A nanobody against a DUF2508 family protein from Alteribacter

Target sequence: MFFKRKKRAIRRREDERLMNEIDQLREKLDQQRNLLSHRADHSDHLHYQVKLNEAKYLFLLKEVRHRHRTAPAGRSN

Starting nanobody: EVQLVESGGGLVQPGRSLTLSCAASGFTVRYNAVGWYRQAPGKQRELVAAILSSSTDYADSVKGRFTISRDNAKNSIYLQMNSLRPEDTALYYCAKSEDDLYWPSGLETYDYWGQGTQVTVSS

Predicted starting complex, target first:
């Protein structure tokens, strides 16, 4: 009984951590894309980093959705 | 499957406020790109506000007046509209994007739409 409550609390903290990382990656991507839009002196390194961060972002979104494939309307937990 | 149901529209006087609601089913709003679009008669549908996780985006014409928010417990999104103007008169749609990477950029990134709720701002 209480073991199930502790497991739900750990999962909730894991989900919050994943969403925070997704938010940080989104902010990083926005910054990198802004640099690319200025066009000047783009290195292959910046383009590679953008592709890498895009892949991480999509992977994390898939992961969090997999953990919560469908939530019933009106549920908070 | 995926459903989006808007409500809260109506007739209001200029300068007043209105809150739109969108109840979603078939997906979890917390983890998906969702937003509000509007279409005035004779005009193209345009972005109003969109949200993914903690990231939000607003059309320039509504910045400072409109606020998008999300209630994960109710699986719903909201649009708080303050200081309404006659130019805000439109059919307001709730929408979900299938393109997580380039959200919230253009209409083509949104594949699921509600039926819309009418907002009319008039004396």

The site lay mainly on two helical stretches of the target. One offered Met19 and Ile22 beside the charged Asp23, Arg26, Glu27, Asp30 and Arg33. The other offered Tyr57, Leu58, Leu61 and Val64, flanked by Glu54, Arg65 and His68. The binder's CDR1 began near Met19 and His68, CDR2 at Asp23, and CDR3 around Arg26 and Tyr57. Numbering is sequential along each chain rather than by an antibody scheme.

All structures here were computed, and every effect on binding is a prediction, not a measurement. Each trial altered the parent sequence, the best design up to that point. Swapped residues always belong to the binder, and their contact partners to the target.

Trial 1 was S53G/S55T/D100S. Ser53 had hydrogen-bonded to the target's Asp23, and Ser55 had grazed Arg26. Asp100 had made a salt bridge with Arg65, rested on Leu61 and formed backbone hydrogen bonds with Arg26 and Tyr57. Predicted binding was weaker. The variant could not be placed reliably, though removing side chains that held Asp23 and Arg65 was a plausible cause.

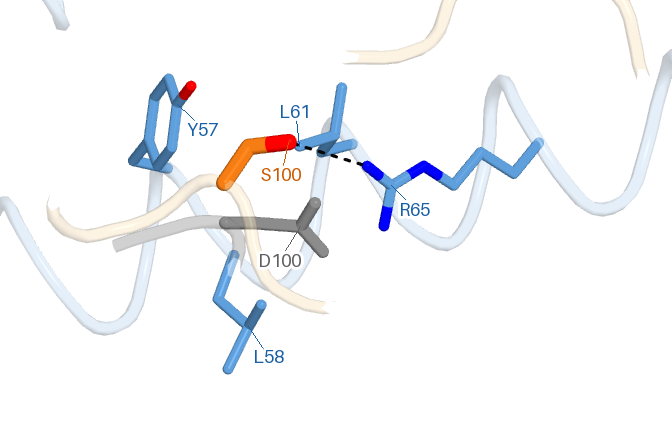
D100S near Tyr57, Leu61 and Arg65, with the old side chain gray, the new one orange and target residues blue. Dashes in these pictures mark polar contacts in a single prediction; a bond that most other predictions lack is treated as absent in the text.

Trial 2, T28I/L52I/S55K, changed residues with only glancing contacts: Thr28 with the target's His68 and Thr70, Leu52 with Tyr57, and Ser55 with Arg26. The modelled interface improved, and the variant became the parent sequence. Ile28 settled against His68 and Lys55 formed a salt bridge with Asp30, while Ile52 still only brushed Tyr57. The added contacts probably outweighed the loss of the binder's Asp100 backbone bond to Tyr57.

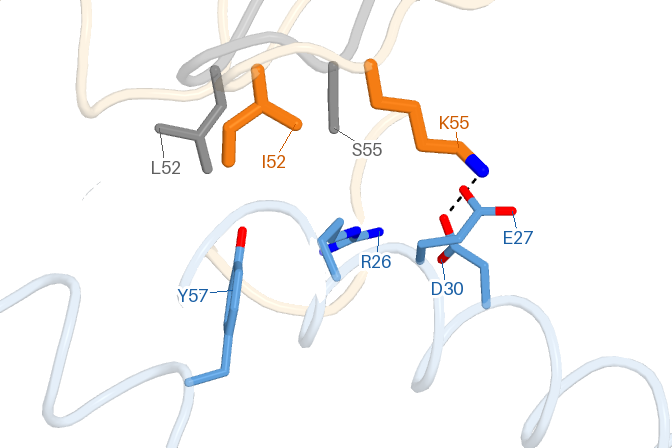
S55K and L52I with the target's Arg26, Glu27, Asp30 and Tyr57.

Trial 3 was Y31E/S53K/K55F. Tyr31 had lain against the target's Met19, Val64 and His68, with hydrogen bonds to Arg65 and His68. Ser53 had bonded to Asp23, and Lys55 had paired with Asp30. Predicted binding was far weaker, and no dependable pose emerged. Putting a carboxylate on a largely nonpolar patch while removing a salt bridge may have been responsible.

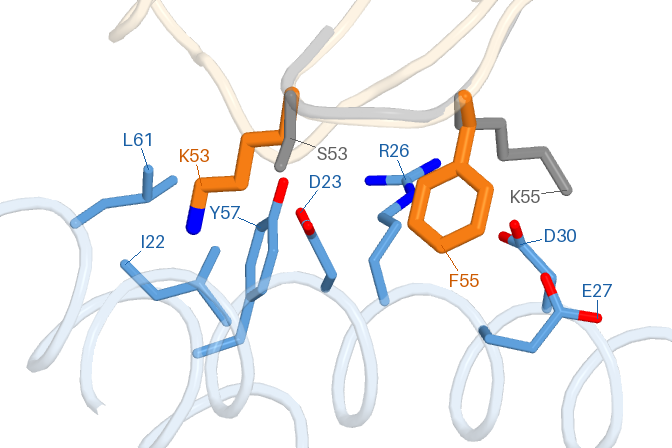
K55F and S53K, laid onto the earlier pose, near the target's Asp23, Arg26 and Asp30.

Trial 4, Y31F/T56I/Y102N, replaced the same Tyr31, along with Thr56, which had no lasting contact, and Tyr102, which by then only skimmed the target's Glu54. The swaps were expected to enhance affinity and were kept. The binder shifted, seating Phe31 among Met19, Ile22, Leu61 and Val64, while Asn102 hydrogen-bonded to Arg33. The binder's Arg30 gained a hydrogen bond to Asn20 and a salt bridge with Asp23, and its Ile28 reached Val64. In exchange, its Ser53 lost the bond to Asp23 and its Lys55 the bridge to Asp30. A ring without a hydroxyl likely suited the hydrophobic patch better, though that swap was not tested alone.

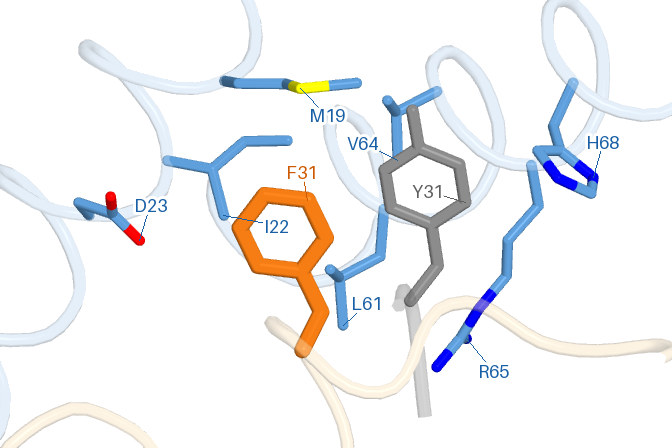
Y31F among the target's Met19, Ile22, Leu61 and Val64.

Trial 5 made N32S/S54K/E98D. Asn32 had hydrogen-bonded to the target's Arg65, Ser54 had just reached Glu27, and Glu98 had no regular partner. Predicted binding was stronger, and all three swaps entered the parent sequence. Lys54 lay along Glu27 and formed a salt bridge with it, the most visible explanation for the gain. Ser32 only grazed Arg65, Asp98 remained unengaged, and the binder's Ile28 left Val64.

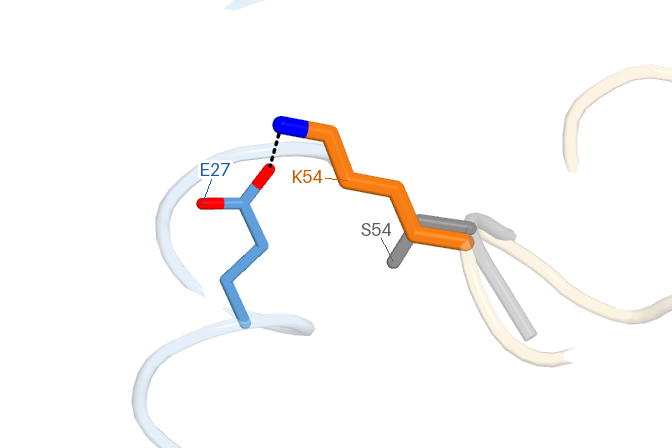
S54K beside the target's Glu27.

Trial 6 was R30Y/S32K/I52D. Arg30 had engaged the target's Met19, Asn20 and Asp23, Ser32 had brushed Arg65, and Ile52 had come to rest on Arg26. The modelled interface deteriorated sharply, leaving no trustworthy pose. Tyrosine could not preserve the Asp23 salt bridge, lysine may have been repelled by Arg65, and aspartate offered little for nonpolar packing.

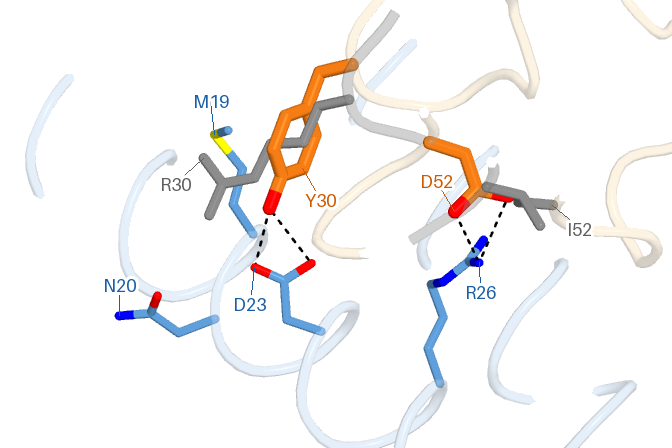
R30Y and I52D with the target's Met19, Asn20, Asp23 and Arg26.

Trial 7, R30T/I52D/K54H, again changed Arg30 and Ile52, this time with Lys54, the partner of the target's Glu27. Predicted binding was much weaker, and the binder's placement was uncertain. This trial and the previous one both removed Arg30 and introduced Asp52, suggesting that at least one of those changes was costly, without showing which.

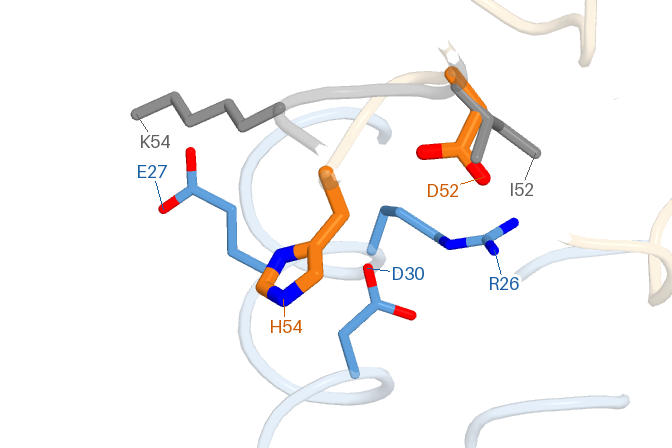
K54H and I52D, laid onto the earlier pose, near the target's Arg26, Glu27 and Asp30.

Trial 8 made W103I/T109S in CDR3. Trp103 had contacted the target's Arg26 at the start, but by now neither it nor Thr109 touched the target consistently. The modelled interface improved, and both swaps were carried forward. Neither new residue made a lasting contact, so the contacts did not explain the gain.

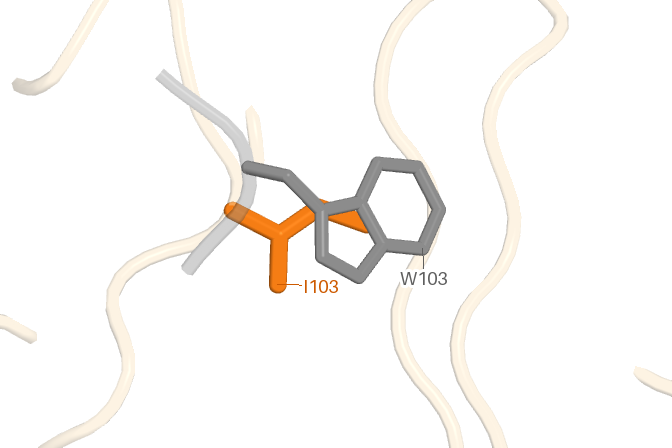
W103I, with no target residue close enough to be drawn.

Trial 9 was K54E/D100R/N102R. Lys54 had paired with the target's Glu27, Asp100 had paired with Arg65 while resting on Leu58 and Leu61, and Asn102 had bonded to Arg33. The swaps were expected to reduce affinity greatly. No reliable pose was found, but repulsion was a likely cause, since each new side chain carried the same charge as its predecessor's polar partner.

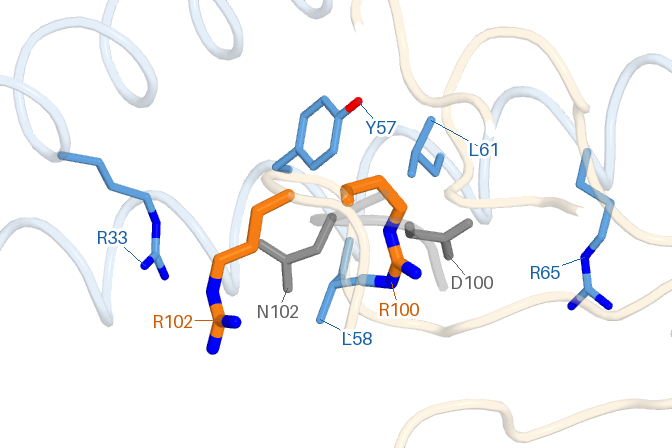
D100R and N102R with the target's Arg33, Leu58, Leu61 and Arg65.

Trial 10, I28R/I52V, replaced the isoleucines lying against the target's His68 and Arg26, respectively. Predicted binding was weaker. Arg28 touched Met19 and His68 and hydrogen-bonded to the latter, but also approached the target's Arg75. The shorter Val52 scarcely reached Arg26, and the binder's Phe31 lost Val64. Repulsion and looser packing apparently cost more than the new bond supplied.

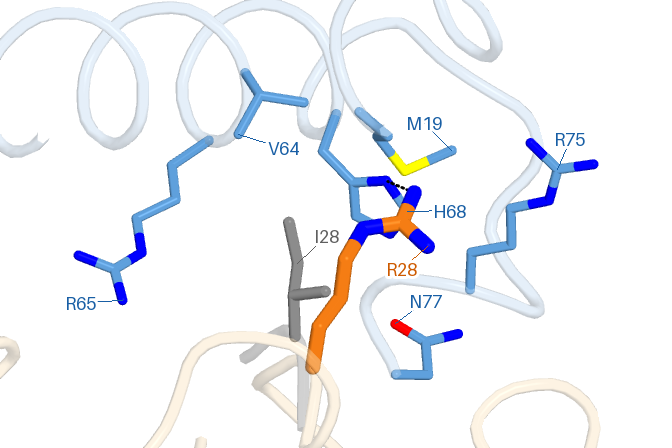
I28R near the target's Met19, His68 and Arg75.

Trial 11 was G26L/F27M/K54L. Of the old residues, only Lys54 had a steady partner, the target's Glu27. The modelled interface deteriorated markedly. Leu54 lay against Asp23, exchanging a salt bridge for a nonpolar group beside an acid. The binder's Leu26 and Met27 made no steady contact, although replacing the glycine and phenylalanine may have disturbed the shape of CDR1.

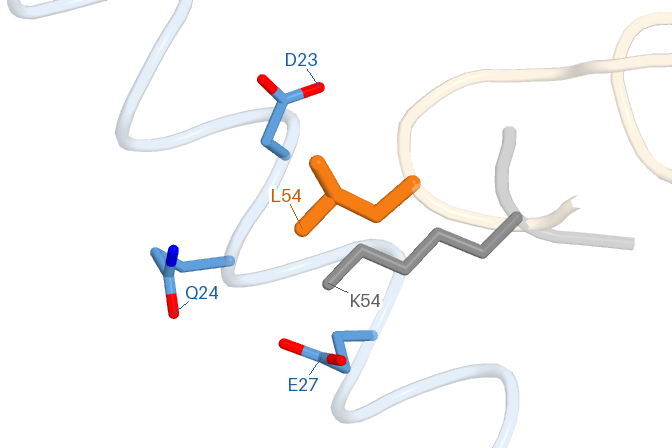
K54L with the target's Asp23, Gln24 and Glu27.

Trial 12 made F31Y/K55S/N102Y. Phe31 had occupied the hydrophobic patch, Lys55 had leaned on the target's Asp30 near the like-charged Arg33, and Asn102 had bonded to Arg33. Predicted binding was far weaker. Tyr31 lost Met19, and Ser55 only skimmed Arg26 and Asp30. Tyr102 lay against Arg33 and Glu54 and bonded to the latter, but hydrogen bonds disappeared from the binder's Arg30 to Asn20, its Asp100 to Arg26 and its Leu101 to Arg33. The restored tyrosines may have kept their neighbours from seating properly.

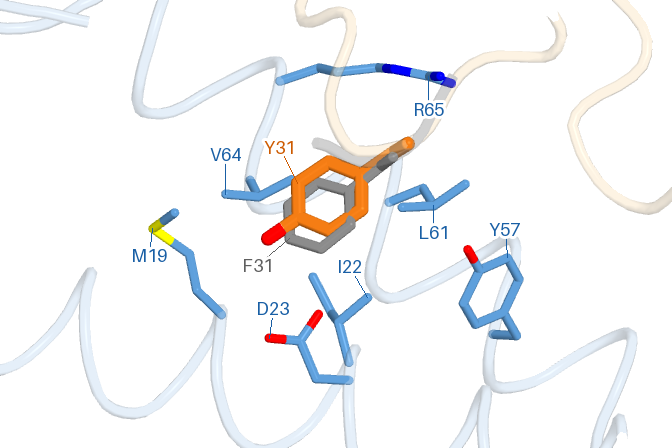
F31Y among the target's Met19, Ile22, Leu61 and Val64.

Trial 13, F31H/I52Y/L101M, changed Phe31 on that patch, Ile52 on the target's Arg26, and Leu101, which had lain across Glu54, Tyr57 and Leu58 with backbone bonds to Arg26 and Arg33. A large reduction in affinity was predicted. His31 bonded to Asp23 but lost Val64, Tyr52 added a bond to Tyr57, and Met101 touched Arg33 but lost the backbone bond to it. New polar contacts seemed a poor substitute for the original nonpolar fit.

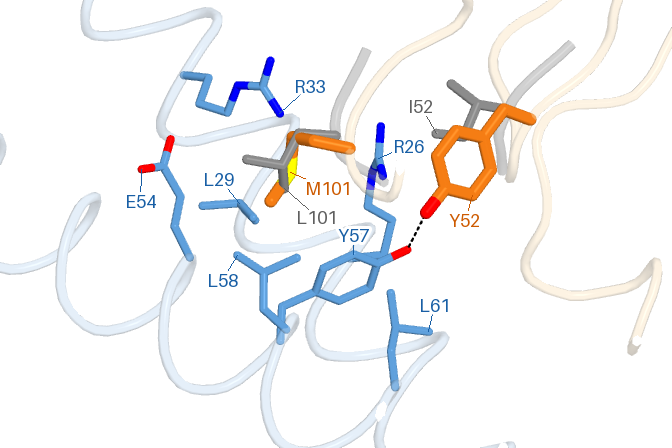
L101M and I52Y with the target's Arg26, Arg33, Glu54, Tyr57 and Leu58.

Trial 14 was I52L/K54S/K55R, at residues that had contacted the target's Arg26, Glu27 and Asp30, respectively. Predicted binding was essentially unchanged, and the parent sequence stayed. Leu52 kept the Arg26 contact, which the binder's Ser53 lost, while Ser54 and Arg55 had no steady partners. The Glu27 salt bridge thus appeared dispensable in this combination, so its loss alone was unlikely to explain the earlier large declines.

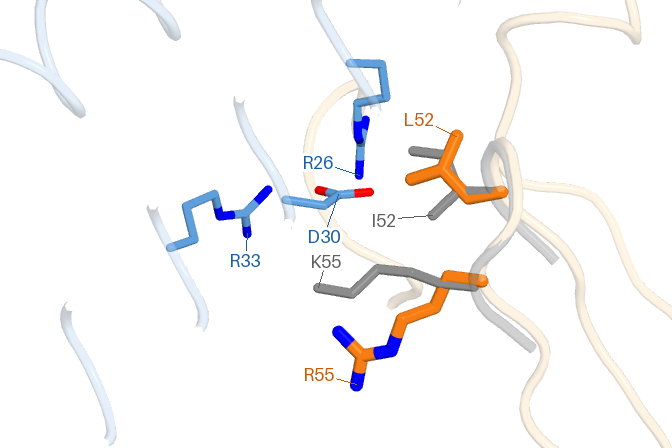
K55R and I52L near the target's Arg26, Asp30 and Arg33.

Trial 15 made S32D/I52L/D100P. Ser32 had grazed the target's Arg65, Ile52 had rested on Arg26, and Asp100 had engaged Arg26, Leu58, Leu61 and Arg65. The modelled interface deteriorated. Asp32 took over the salt bridge with Arg65, and Leu52 stayed on Arg26. Pro100 kept Arg26 and Leu58 but lost Leu61, and the binder's Leu101 left Leu58. Supplying the charge from another loop apparently could not offset poorer CDR3 packing.

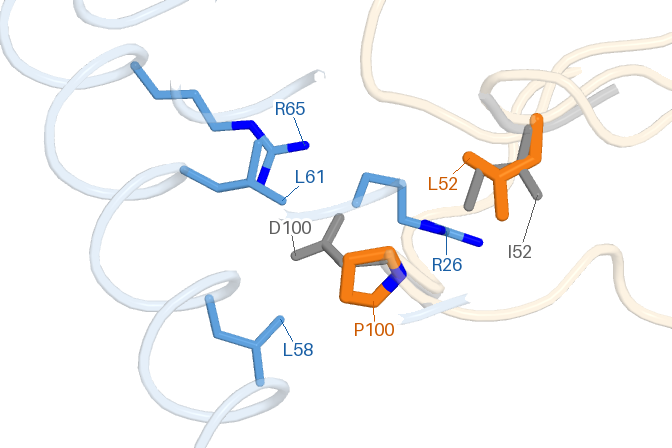
D100P and I52L with the target's Arg26, Leu58, Leu61 and Arg65.

Trial 16 was R30W/S53K/D100Y. Arg30 and Asp100 had formed salt bridges with the target's Asp23 and Arg65, and Ser53 had sat against Arg26. The swaps were expected to reduce affinity severely, and no credible pose remained. Neither aromatic residue could maintain a salt bridge, and the added bulk may have crowded the interface.

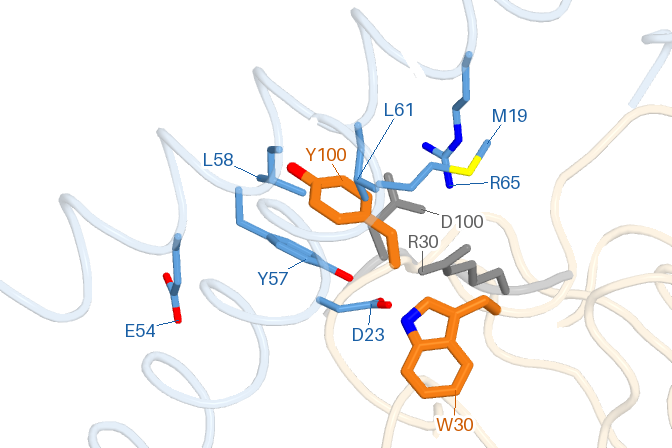
D100Y and R30W, laid onto the earlier pose, near the target's Met19, Asp23, Leu61 and Arg65.

Trial 17, I28L/S53D/N102V, replaced residues touching the target's His68, Arg26 and Arg33, respectively. Predicted binding was much weaker. Leu28 added contact with Val64, but Asp53, though still against Arg26, sat close to the acidic Asp23 and Asp30, and Val102 lost the bond to Arg33. The binder's Arg30 also lost its bond to Asn20, and its Ile52 left Arg26. Repulsion and missing hydrogen bonds probably both contributed.

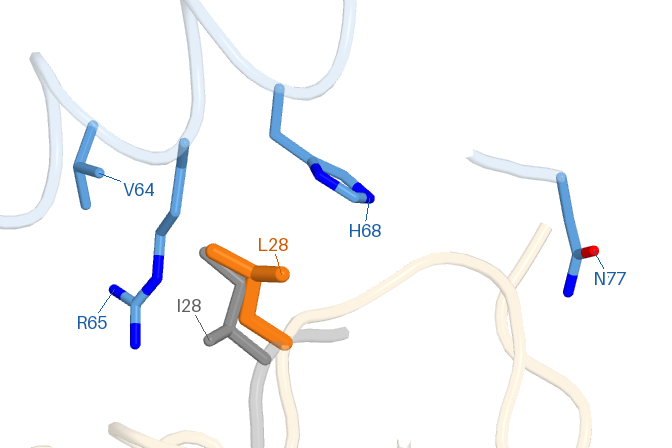
I28L near the target's Val64, Arg65 and His68.

The best design was the parent sequence established in trial 8, carrying T28I/Y31F/N32S/L52I/S54K/S55K/T56I/E98D/Y102N/W103I/T109S. Its predicted binding was far stronger than that of the starting nanobody, although the interface was modelled with only moderate confidence.

Final sequence: EVQLVESGGGLVQPGRSLTLSCAASGFIVRFSAVGWYRQAPGKQRELVAAIISKKIDYADSVKGRFTISRDNAKNSIYLQMNSLRPEDTALYYCAKSDDDLNIPSGLESYDYWGQGTQVTVSS

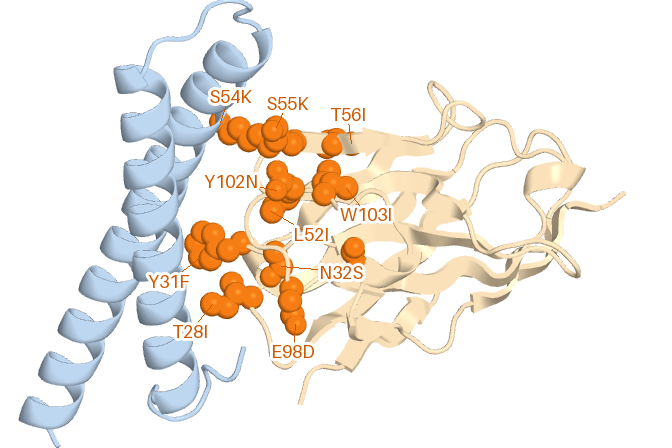
The whole final complex, with the target pale blue, the binder pale orange and side chains that differ from the start as orange spheres.

The predictions favored a binder that covered the target's nonpolar surface and matched the charges around it. The binder's Phe31 lay on Met19, Ile22, Leu61 and Val64, and its Leu101 on Glu54, Tyr57 and Leu58. Isoleucine at binder position 28 supplied packing against His68, and isoleucine or leucine at 52 against Arg26. The favored polar residues were arginine at 30 for Asn20 and Asp23, aspartate at 100 for Arg65, and asparagine at 102 for Arg33, with a small, neutral serine at 53. Lysines at 54 and 55 suited the target's Glu27 and Asp30 but appeared replaceable.

The predictions disfavored variants with polar side chains at binder position 31, acids at 52 to 54, like charges facing the target's arginines, or replacements for Arg30 and Asp100. Extra hydrogen bonds did not rescue designs that lost existing packing or backbone bonds. Because every trial combined swaps, these preferences for individual positions remain inferences.